A tyrosine at the start of a helix, directly beside a second tyrosine in the preceding loop, was the landmark of the site on this bacterial protein-tyrosine-phosphatase. A helical minibinder of 76 residues was varied against that surface. All structures and binding effects described here came from computation rather than measurement.

Target sequence: MNIIFVCYGNICRSTMAEFMMKHYVKKRGLEELYHIESAGTSRENLGDDTYYRAQQTLREHNIPYQKRRARQINQQDYEFFDYILCMDDNNLYTLKYMFNGDSFKKCHKIMSFSGSADDVADPWYTRNFEKTFEDLELGINAFLDKMEESGAHKN

Starting binder sequence: SRAEELVRRIRSQPRLTREERERAEALIRLAGSGAGRRLSRSELLWGQQQIANMPGLDEELANAIVDFFEELIRAR

A model of the two together, with the target as the first chain:
Amino acid sequence: MNIIFVCYGNICRSTMAEFMMKHYVKKRGLEELYHIESAGTSRENLGDDTYYRAQQTLREHNIPYQKRRARQINQQDYEFFDYILCMDDNNLYTLKYMFNGDSFKKCHKIMSFSGSADDVADPWYTRNFEKTFEDLELGINAFLDKMEESGAHKN
Amino acid sequence: SRAEELVRRIRSQPRLTREERERAEALIRLAGSGAGRRLSRSELLWGQQQIANMPGLDEELANAIVDFFEELIRAR
């Protein structure tokens, strides 16, 4: 199953989600079933690594991470990934604009899997990376639980 | 100035190498200077990351340097 996390800049929310989900699938013994990446809707931070405060939050929660470079999501990503998991309504509207209305229904807000219409707020503006971590943890684990319930983890 | 205050604190960091110290001082001074107004958001983010991830830098000073660069980035 091919998963890409998307936020605006690809240095905070989507990067945290990528490393968190890689860790959680490993802990669940699902690592072989998932290919996980992240990207941004914007070119604003092309080539930048994960933001320092996002790195701090991952370290505080013992989530492994590595150097990577911010990139913008493209049409090849839309064709390749099964799920395009974004953070907020602005991301979702931008993705639908970029991909001709998302006719294959690939784009979802990550919190929708927990039964919520809420956004994962941008910690660049809230300055609350811990809240972002908590929201992502809830949404990612809800996604994984839903995939298990649907039989996606069965061979 | 805030830049010079940070530079003085870096000089007292015993676990930084000479090269790390010199690089950090140069990046902070450039970012805080009039010439630094021409730096892009990505150039400021790159400079911030170069310093904040130095293994010998204590966390309090790393956070102060991150704050300094954040204010410059937000002003762009």

The target's helical tyrosine was Tyr52 and its loop neighbour Tyr51. The acidic Glu44, Asp48 and Asp49 preceded them, Arg53, Gln56 and Arg59 followed, and Trp124 and Arg127 joined the site from further along the chain. The binder faced these residues with its fourth and fifth helices. Each trial introduced one or two mutations into the template, meaning the best binder up to that point, and was judged against it.

In trial 1, the p.Glu59Arg variant was predicted to bind about as well as the template. Binder Glu59, on helix 5, had hydrogen-bonded to target Gln56 while lying near the like-charged target Glu60. Arginine made no lasting contact, so relief of repulsion may have offset the lost bond. The mutation was not kept.

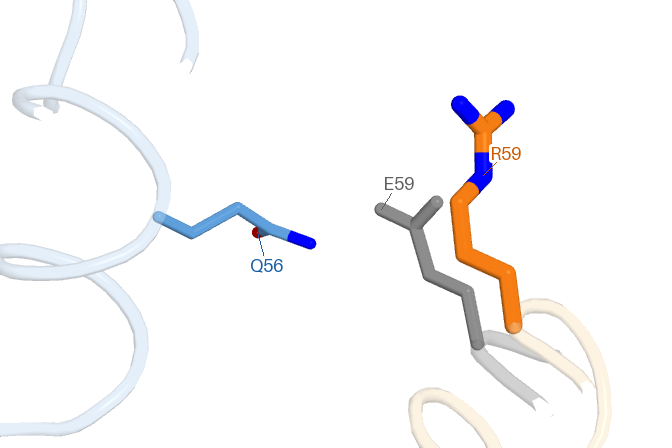
Binder p.Glu59Arg near target Gln56, with the old side chain in gray, the new one in orange and target residues in blue. Here and below, any dashes link polar atoms that lie close in one sampled model; a bond that most other predictions lack is treated as absent in the text.

In trial 2, p.Val66Gln was predicted to make a poorer binder. Binder Val66, on helix 5, had rested against target Tyr52, whereas the variant could not be placed reliably on the target. A longer, polar side chain was probably a poor partner for the aromatic ring. Valine stayed.

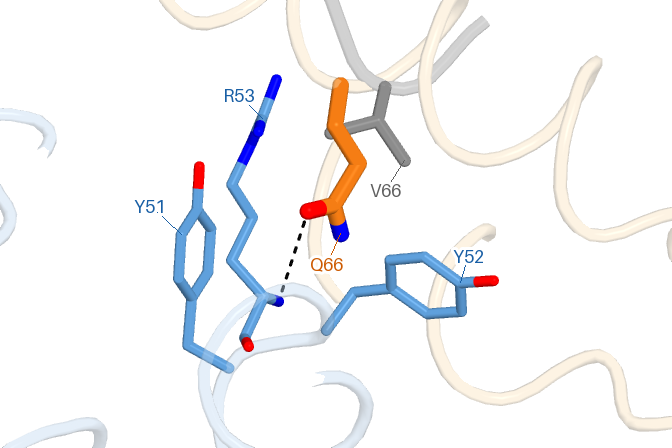
Binder p.Val66Gln beside target Tyr51, Tyr52 and Arg53.

Trial 3 combined p.Val66Trp and p.Glu70Tyr, and modelled binding deteriorated. Binder Glu70, a turn beyond Val66, had touched and hydrogen-bonded to target Tyr51 and formed a salt bridge with target Arg53. The variant's position was uncertain. Crowding by the new rings or loss of the negative charge could have been responsible, and neither mutation was retained.

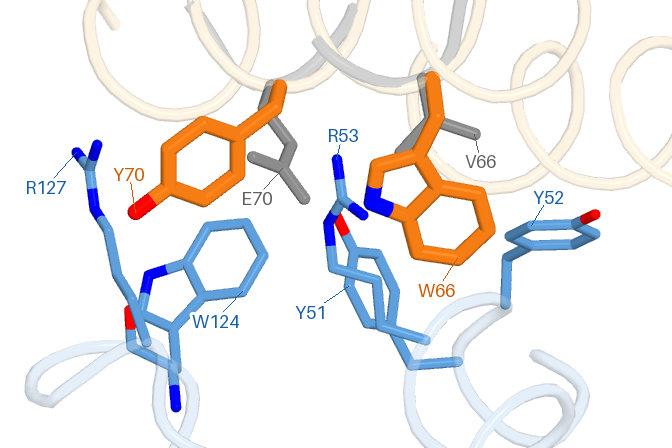
Binder p.Val66Trp and p.Glu70Tyr, overlaid on the template's pose, with target Tyr51, Tyr52, Arg53, Trp124 and Arg127.

Incorporating p.Arg41Asn and p.Ile73Val in trial 4 left the expected affinity about the same. On binder helix 4, asparagine gave up the salt bridge from Arg41 to target Glu44. On helix 5, valine still reached target Trp124, as isoleucine had. Nearby contacts were both gained and lost, particularly around target Tyr51. The salt bridge appeared dispensable in this setting, and the template was unchanged.

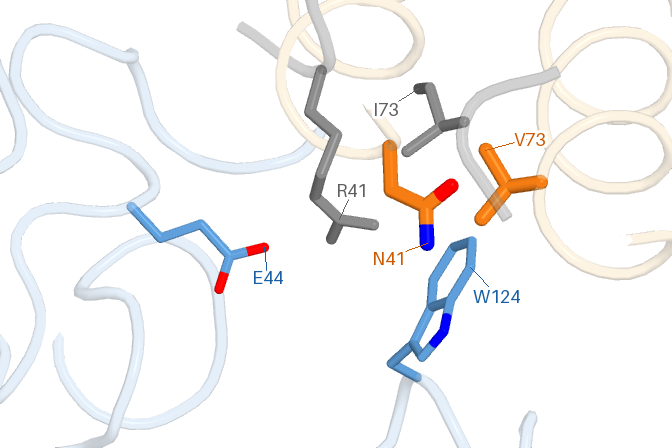
Binder p.Arg41Asn and p.Ile73Val with target Glu44 and Trp124.

Introduced together in trial 5, p.Asn53Leu and p.Arg74Tyr greatly boosted predicted binding. Binder Asn53, on helix 4, had only grazed target Tyr52 and Gln55, whereas leucine laid a nonpolar surface against Tyr52. On helix 5, binder Tyr74 kept the arginine's hydrogen bond to the backbone of target Trp124 and its packing against Trp124 and Arg127, without placing a positive charge beside the latter.

Elsewhere, binder Gln49 gained contact with target Tyr51 and hydrogen bonds to the target backbone at Asp49 and Tyr52, while binder Arg41 lost its salt bridge and Glu70 its packing against Tyr51. Better burial and reduced repulsion were both plausible causes, but neither mutation was tested alone. This variant became the template.

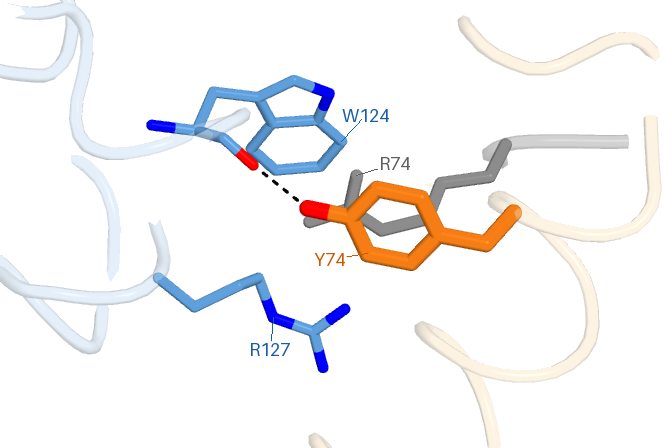
Binder p.Arg74Tyr beside target Trp124 and Arg127.

The p.Gln49Ile variant of trial 6 was predicted to bind far worse. From helix 4, binder Gln49 had hydrogen-bonded to the backbone of target Asp49, Thr50 and Tyr52 while lying against Tyr51. An isoleucine side chain cannot donate or accept such bonds, which probably explained why no dependable complex emerged. Glutamine was retained.

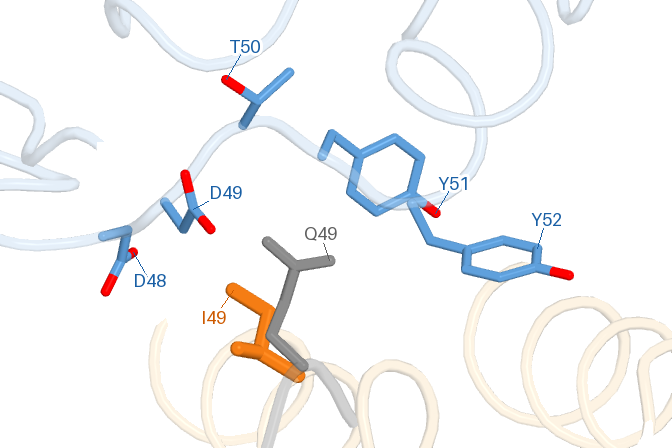
Binder p.Gln49Ile with target residues Asp48 through Tyr52.

In trial 7, p.Val66Ala was expected to yield a much poorer binder. In the template, binder Val66 contacted both Tyr52 and Arg53 of the target. With alanine, the binding geometry was unresolved, perhaps because a lone methyl group left that space underfilled. The mutation was discarded.

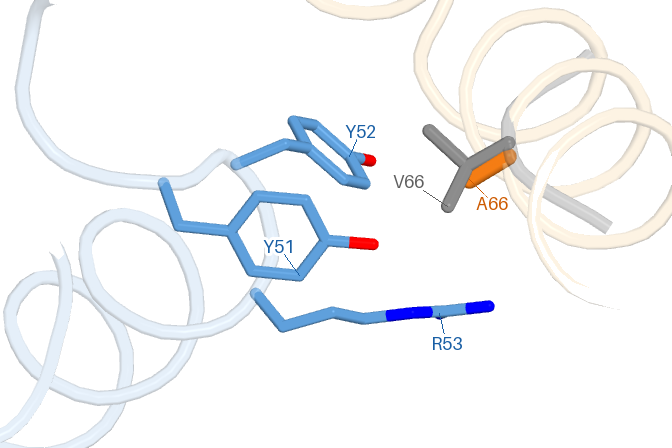
Binder p.Val66Ala beside target Tyr51, Tyr52 and Arg53.

Trial 8 introduced p.Gln48Leu, and computed binding improved greatly. Binder Gln48, on helix 4, had both hydrogen-bonded to target Tyr51 and leaned against it. Leucine kept only the packing. The inference was that nonpolar cover for the ring was worth more than the hydrogen bond, since an amide must give up favourable interactions with water to enter an interface. Leu48 was carried into the template.

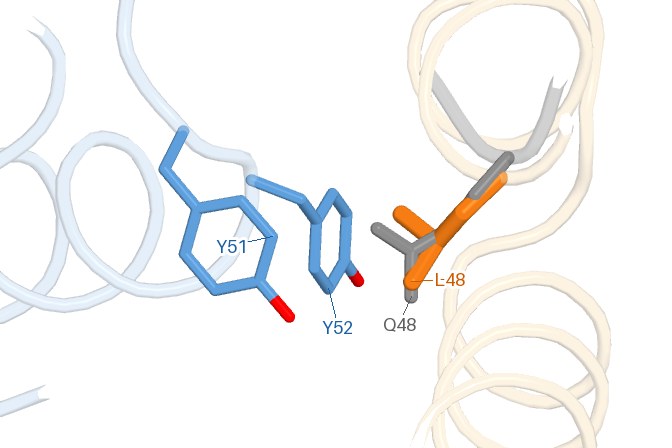
Binder p.Gln48Leu beside target Tyr51 and Tyr52.

Incorporating p.Leu48Ile and p.Glu59Gln in trial 9 reduced predicted affinity. Binder Ile48 still lay against target Tyr51. Binder Glu59 had by now formed a salt bridge with target Arg59 in addition to its hydrogen bond to Gln56, whereas glutamine merely brushed target Tyr52 and Gln56. The lost polar contacts offered one explanation, although the altered branching at binder position 48 could also have mattered. Both mutations were dropped.

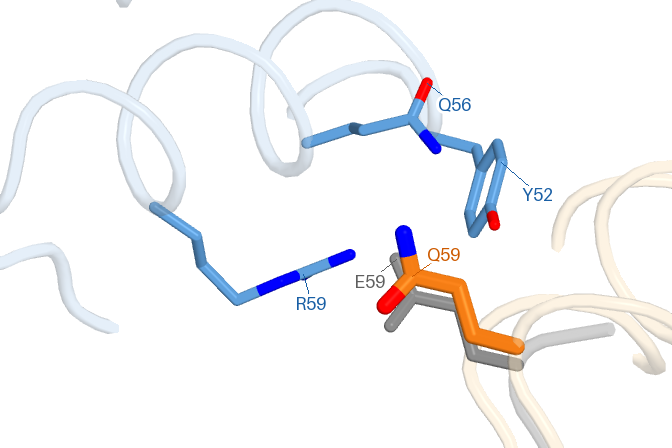
Binder p.Glu59Gln with target Tyr52, Gln56 and Arg59.

Placed in the template in trial 10, p.Ala62Leu severely impaired modelled binding. Binder Ala62, on helix 5, had sat against target Tyr52, and the leucine variant had no well-defined placement. The helix probably approached the ring too closely to accommodate the larger side chain. Alanine stayed.

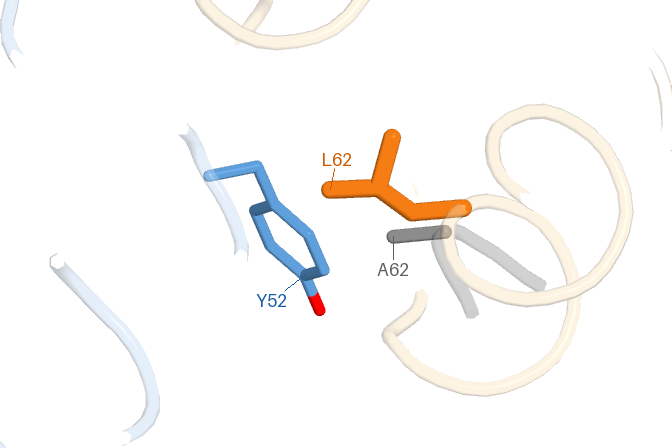
Binder p.Ala62Leu beside target Tyr52.

The p.Val66Asn variant of trial 11 was computed to bind far worse. Valine's contacts with target Tyr52 and Arg53 gave way to an uncertain arrangement. Asparagine is close to valine in size, so the result suggested that nonpolar character or shape mattered as well as volume. The template stood.

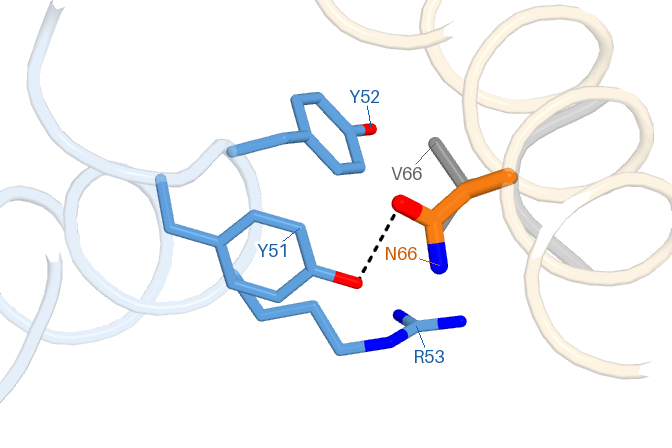
Binder p.Val66Asn beside target Tyr51, Tyr52 and Arg53.

In trial 12, p.Arg41Gln with p.Leu53Tyr was predicted to give a far weaker binder. Neither residue at binder position 41 held a stable target contact. Binder Tyr53 kept the leucine's contact with target Tyr52 and added hydrogen bonds to the backbone of Thr50 and Tyr52. However, binder Gln49 lost its bonds to target Asp49 and Thr50, and binder Leu48 came away from target Tyr51. The bulky ring may have displaced better interactions than it supplied, although its effect was not isolated. The pair was rejected.

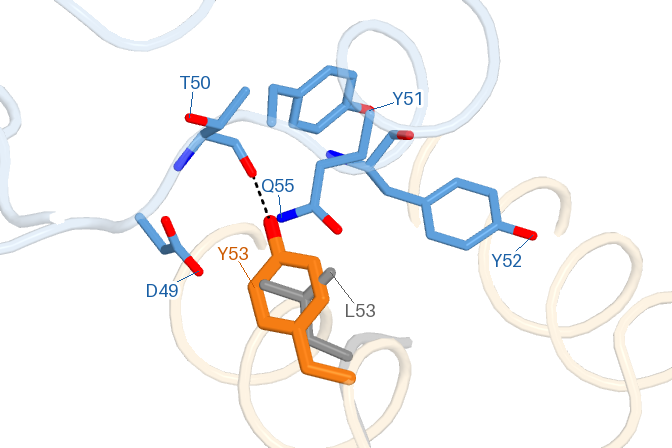
Binder p.Leu53Tyr with target Asp49, Thr50, Tyr51, Tyr52 and Gln55.

Trial 13 introduced p.Tyr74Phe, and predicted binding held roughly steady. Binder Tyr74 had hydrogen-bonded to the backbone of target Trp124 and rested against Arg127. Phenylalanine lay against Trp124 instead, and binder Glu70 gained a salt bridge with target Arg127. These contacts may have compensated for the missing hydroxyl group. The template kept tyrosine.

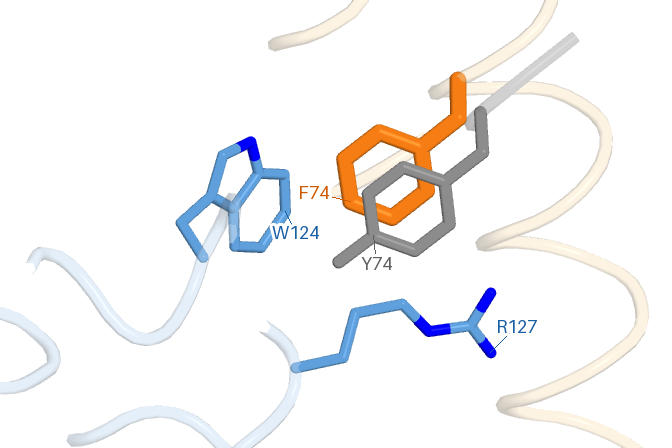
Binder p.Tyr74Phe beside target Trp124 and Arg127.

Incorporating p.Gln49Phe and p.Tyr74Lys in trial 14 sharply reduced the expected affinity. The first mutation removed the amide that had bonded to the target backbone, and the second restored a positive charge at a position facing target Arg127. Either could have been harmful, but the complex was too uncertain to interpret. Neither was kept.

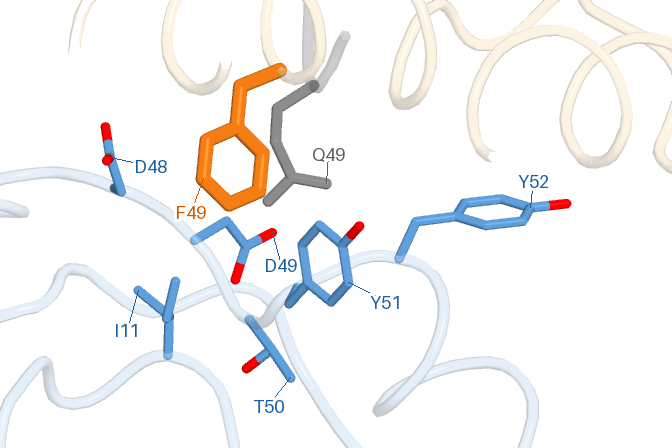
Binder p.Gln49Phe with target Ile11 and Asp48 through Tyr52.

Swapped into the template in trial 15, p.Gln49Arg greatly impaired computed binding. No reliable arrangement replaced the glutamine's bonds to target Asp49, Thr50 and Tyr52. Arginine is polar but longer and charged, and its side chain donates hydrogen bonds without accepting them. The site therefore seemed to need glutamine's particular reach and chemistry, and that residue stayed.

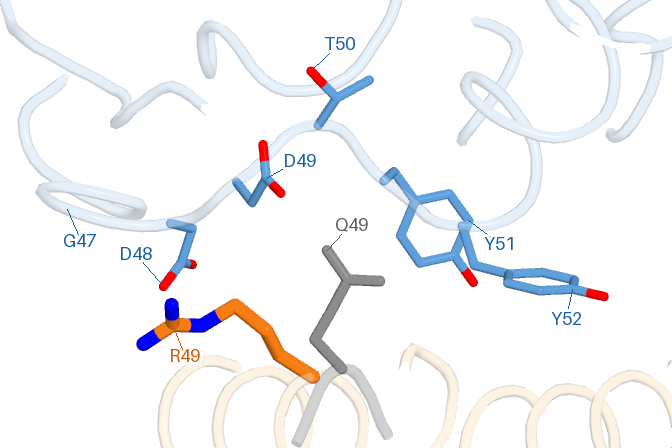
Binder p.Gln49Arg with target residues Gly47 through Tyr52.

The p.Glu59Leu variant of trial 16 was predicted to bind worse. Leucine only skimmed target Tyr52 and Gln56, forfeiting the hydrogen bond to Gln56 and the salt bridge with target Arg59. That bridge had been absent in trial 1, which may explain why replacing the glutamate had made little difference then. Binder Glu59 was retained.

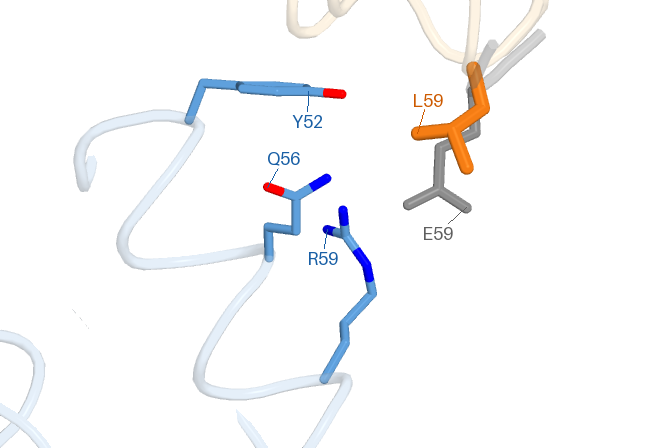
Binder p.Glu59Leu with target Tyr52, Gln56 and Arg59.

In trial 17, p.Glu59Thr with p.Glu70Arg was expected to make a much poorer binder. The binder's glutamates had paired with target Arg59 and Arg53 and hydrogen-bonded to target Gln56 and Tyr51, respectively. The variant could not be positioned with any certainty. Lost attraction and new repulsion near target Arg53 were plausible causes that this trial could not separate. The template was unchanged.

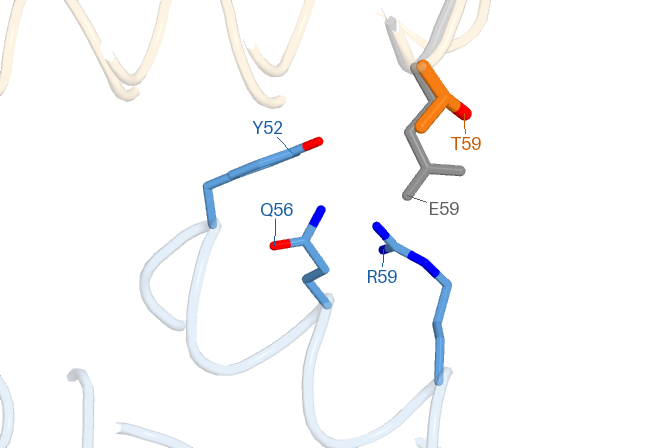
Binder p.Glu59Thr, overlaid on the template's pose, with target Tyr52, Gln56 and Arg59.

Trial 18 combined p.Leu48Phe and p.Val66Leu, and modelled binding deteriorated sharply. Binder Leu48 had covered target Tyr51, and binder Val66 had met target Tyr52 and Arg53. Both replacements were nonpolar but larger, and no trustworthy complex resulted. At least one probably overfilled its space, and both were discarded.

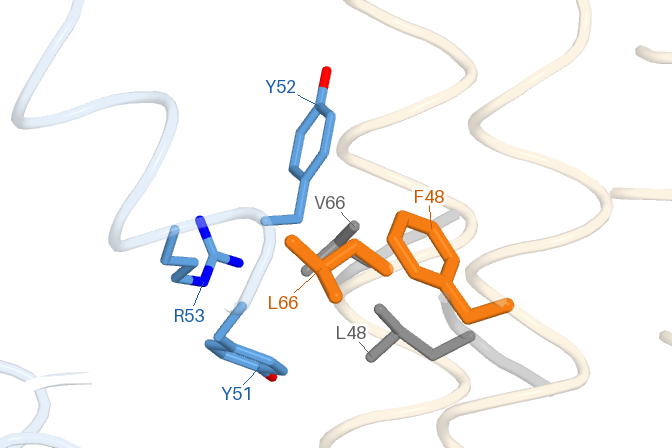
Binder p.Leu48Phe and p.Val66Leu with target Tyr51, Tyr52 and Arg53.

Incorporating p.Leu45Ile in trial 19 raised predicted affinity. On binder helix 4, isoleucine contacted target Tyr51 and Trp124, just as leucine had, so its own partners did not explain the gain. About a turn away, binder Arg41 regained its salt bridge with target Glu44 and met Trp124, while binder Ser42 settled against Glu44. The different branching may have seated this stretch of helix more favourably. The mutation was kept.

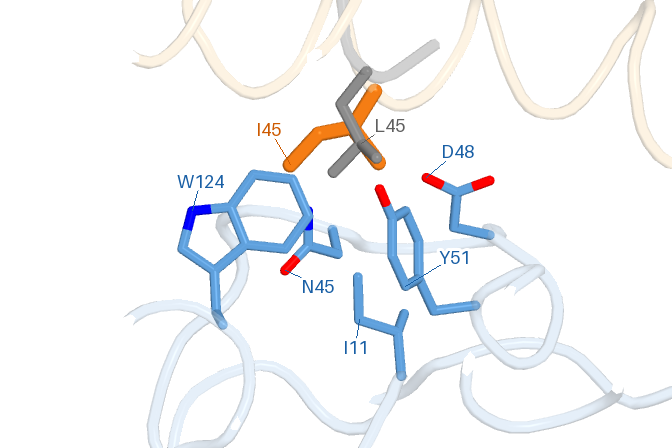
Binder p.Leu45Ile with target Ile11, Asn45, Asp48, Tyr51 and Trp124.

The best design overall thus carried p.Leu45Ile, p.Gln48Leu, p.Asn53Leu and p.Arg74Tyr. It was predicted to bind far better than the starting design, and its interface was modelled with confidence.

Final binder sequence: SRAEELVRRIRSQPRLTREERERAEALIRLAGSGAGRRLSRSELIWGLQQIALMPGLDEELANAIVDFFEELIYAR

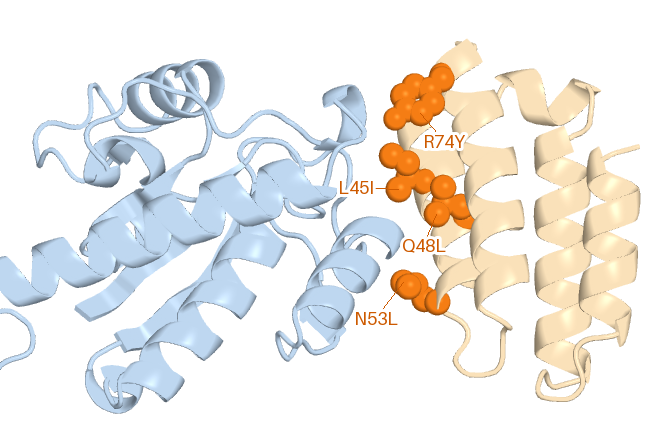
The whole final complex, with the target in pale blue, the binder in pale orange and the side chains that differ from the start as orange spheres.

Taken together, the predictions favoured a binder that surrounded target Tyr51 and Tyr52 with closely fitted nonpolar side chains: Ile45 and Leu48 against the former, and Ala52, Leu53, Ala62 and Val66 against the latter. Fit appeared to matter more than bulk. Leucine was disfavoured at binder position 62, as were smaller or polar residues at 66, and larger residues at 48, 53 and 66 fared poorly in the pairs that included them.

Among the binder's polar residues, the predictions favoured keeping Gln49 against the target backbone, since every variant that replaced it fared far worse. They also favoured glutamate at 59 and, on the evidence of paired mutations only, at 70, facing the target's arginine-bearing helix. Near target Trp124 and Arg127 there was more latitude: tyrosine and phenylalanine served about equally at binder position 74, and valine at 73 was tolerated alongside asparagine at 41. The changes to avoid were those likely to crowd the target's tyrosines, leave a gap beside them or disturb the hydrogen bonds of binder Gln49.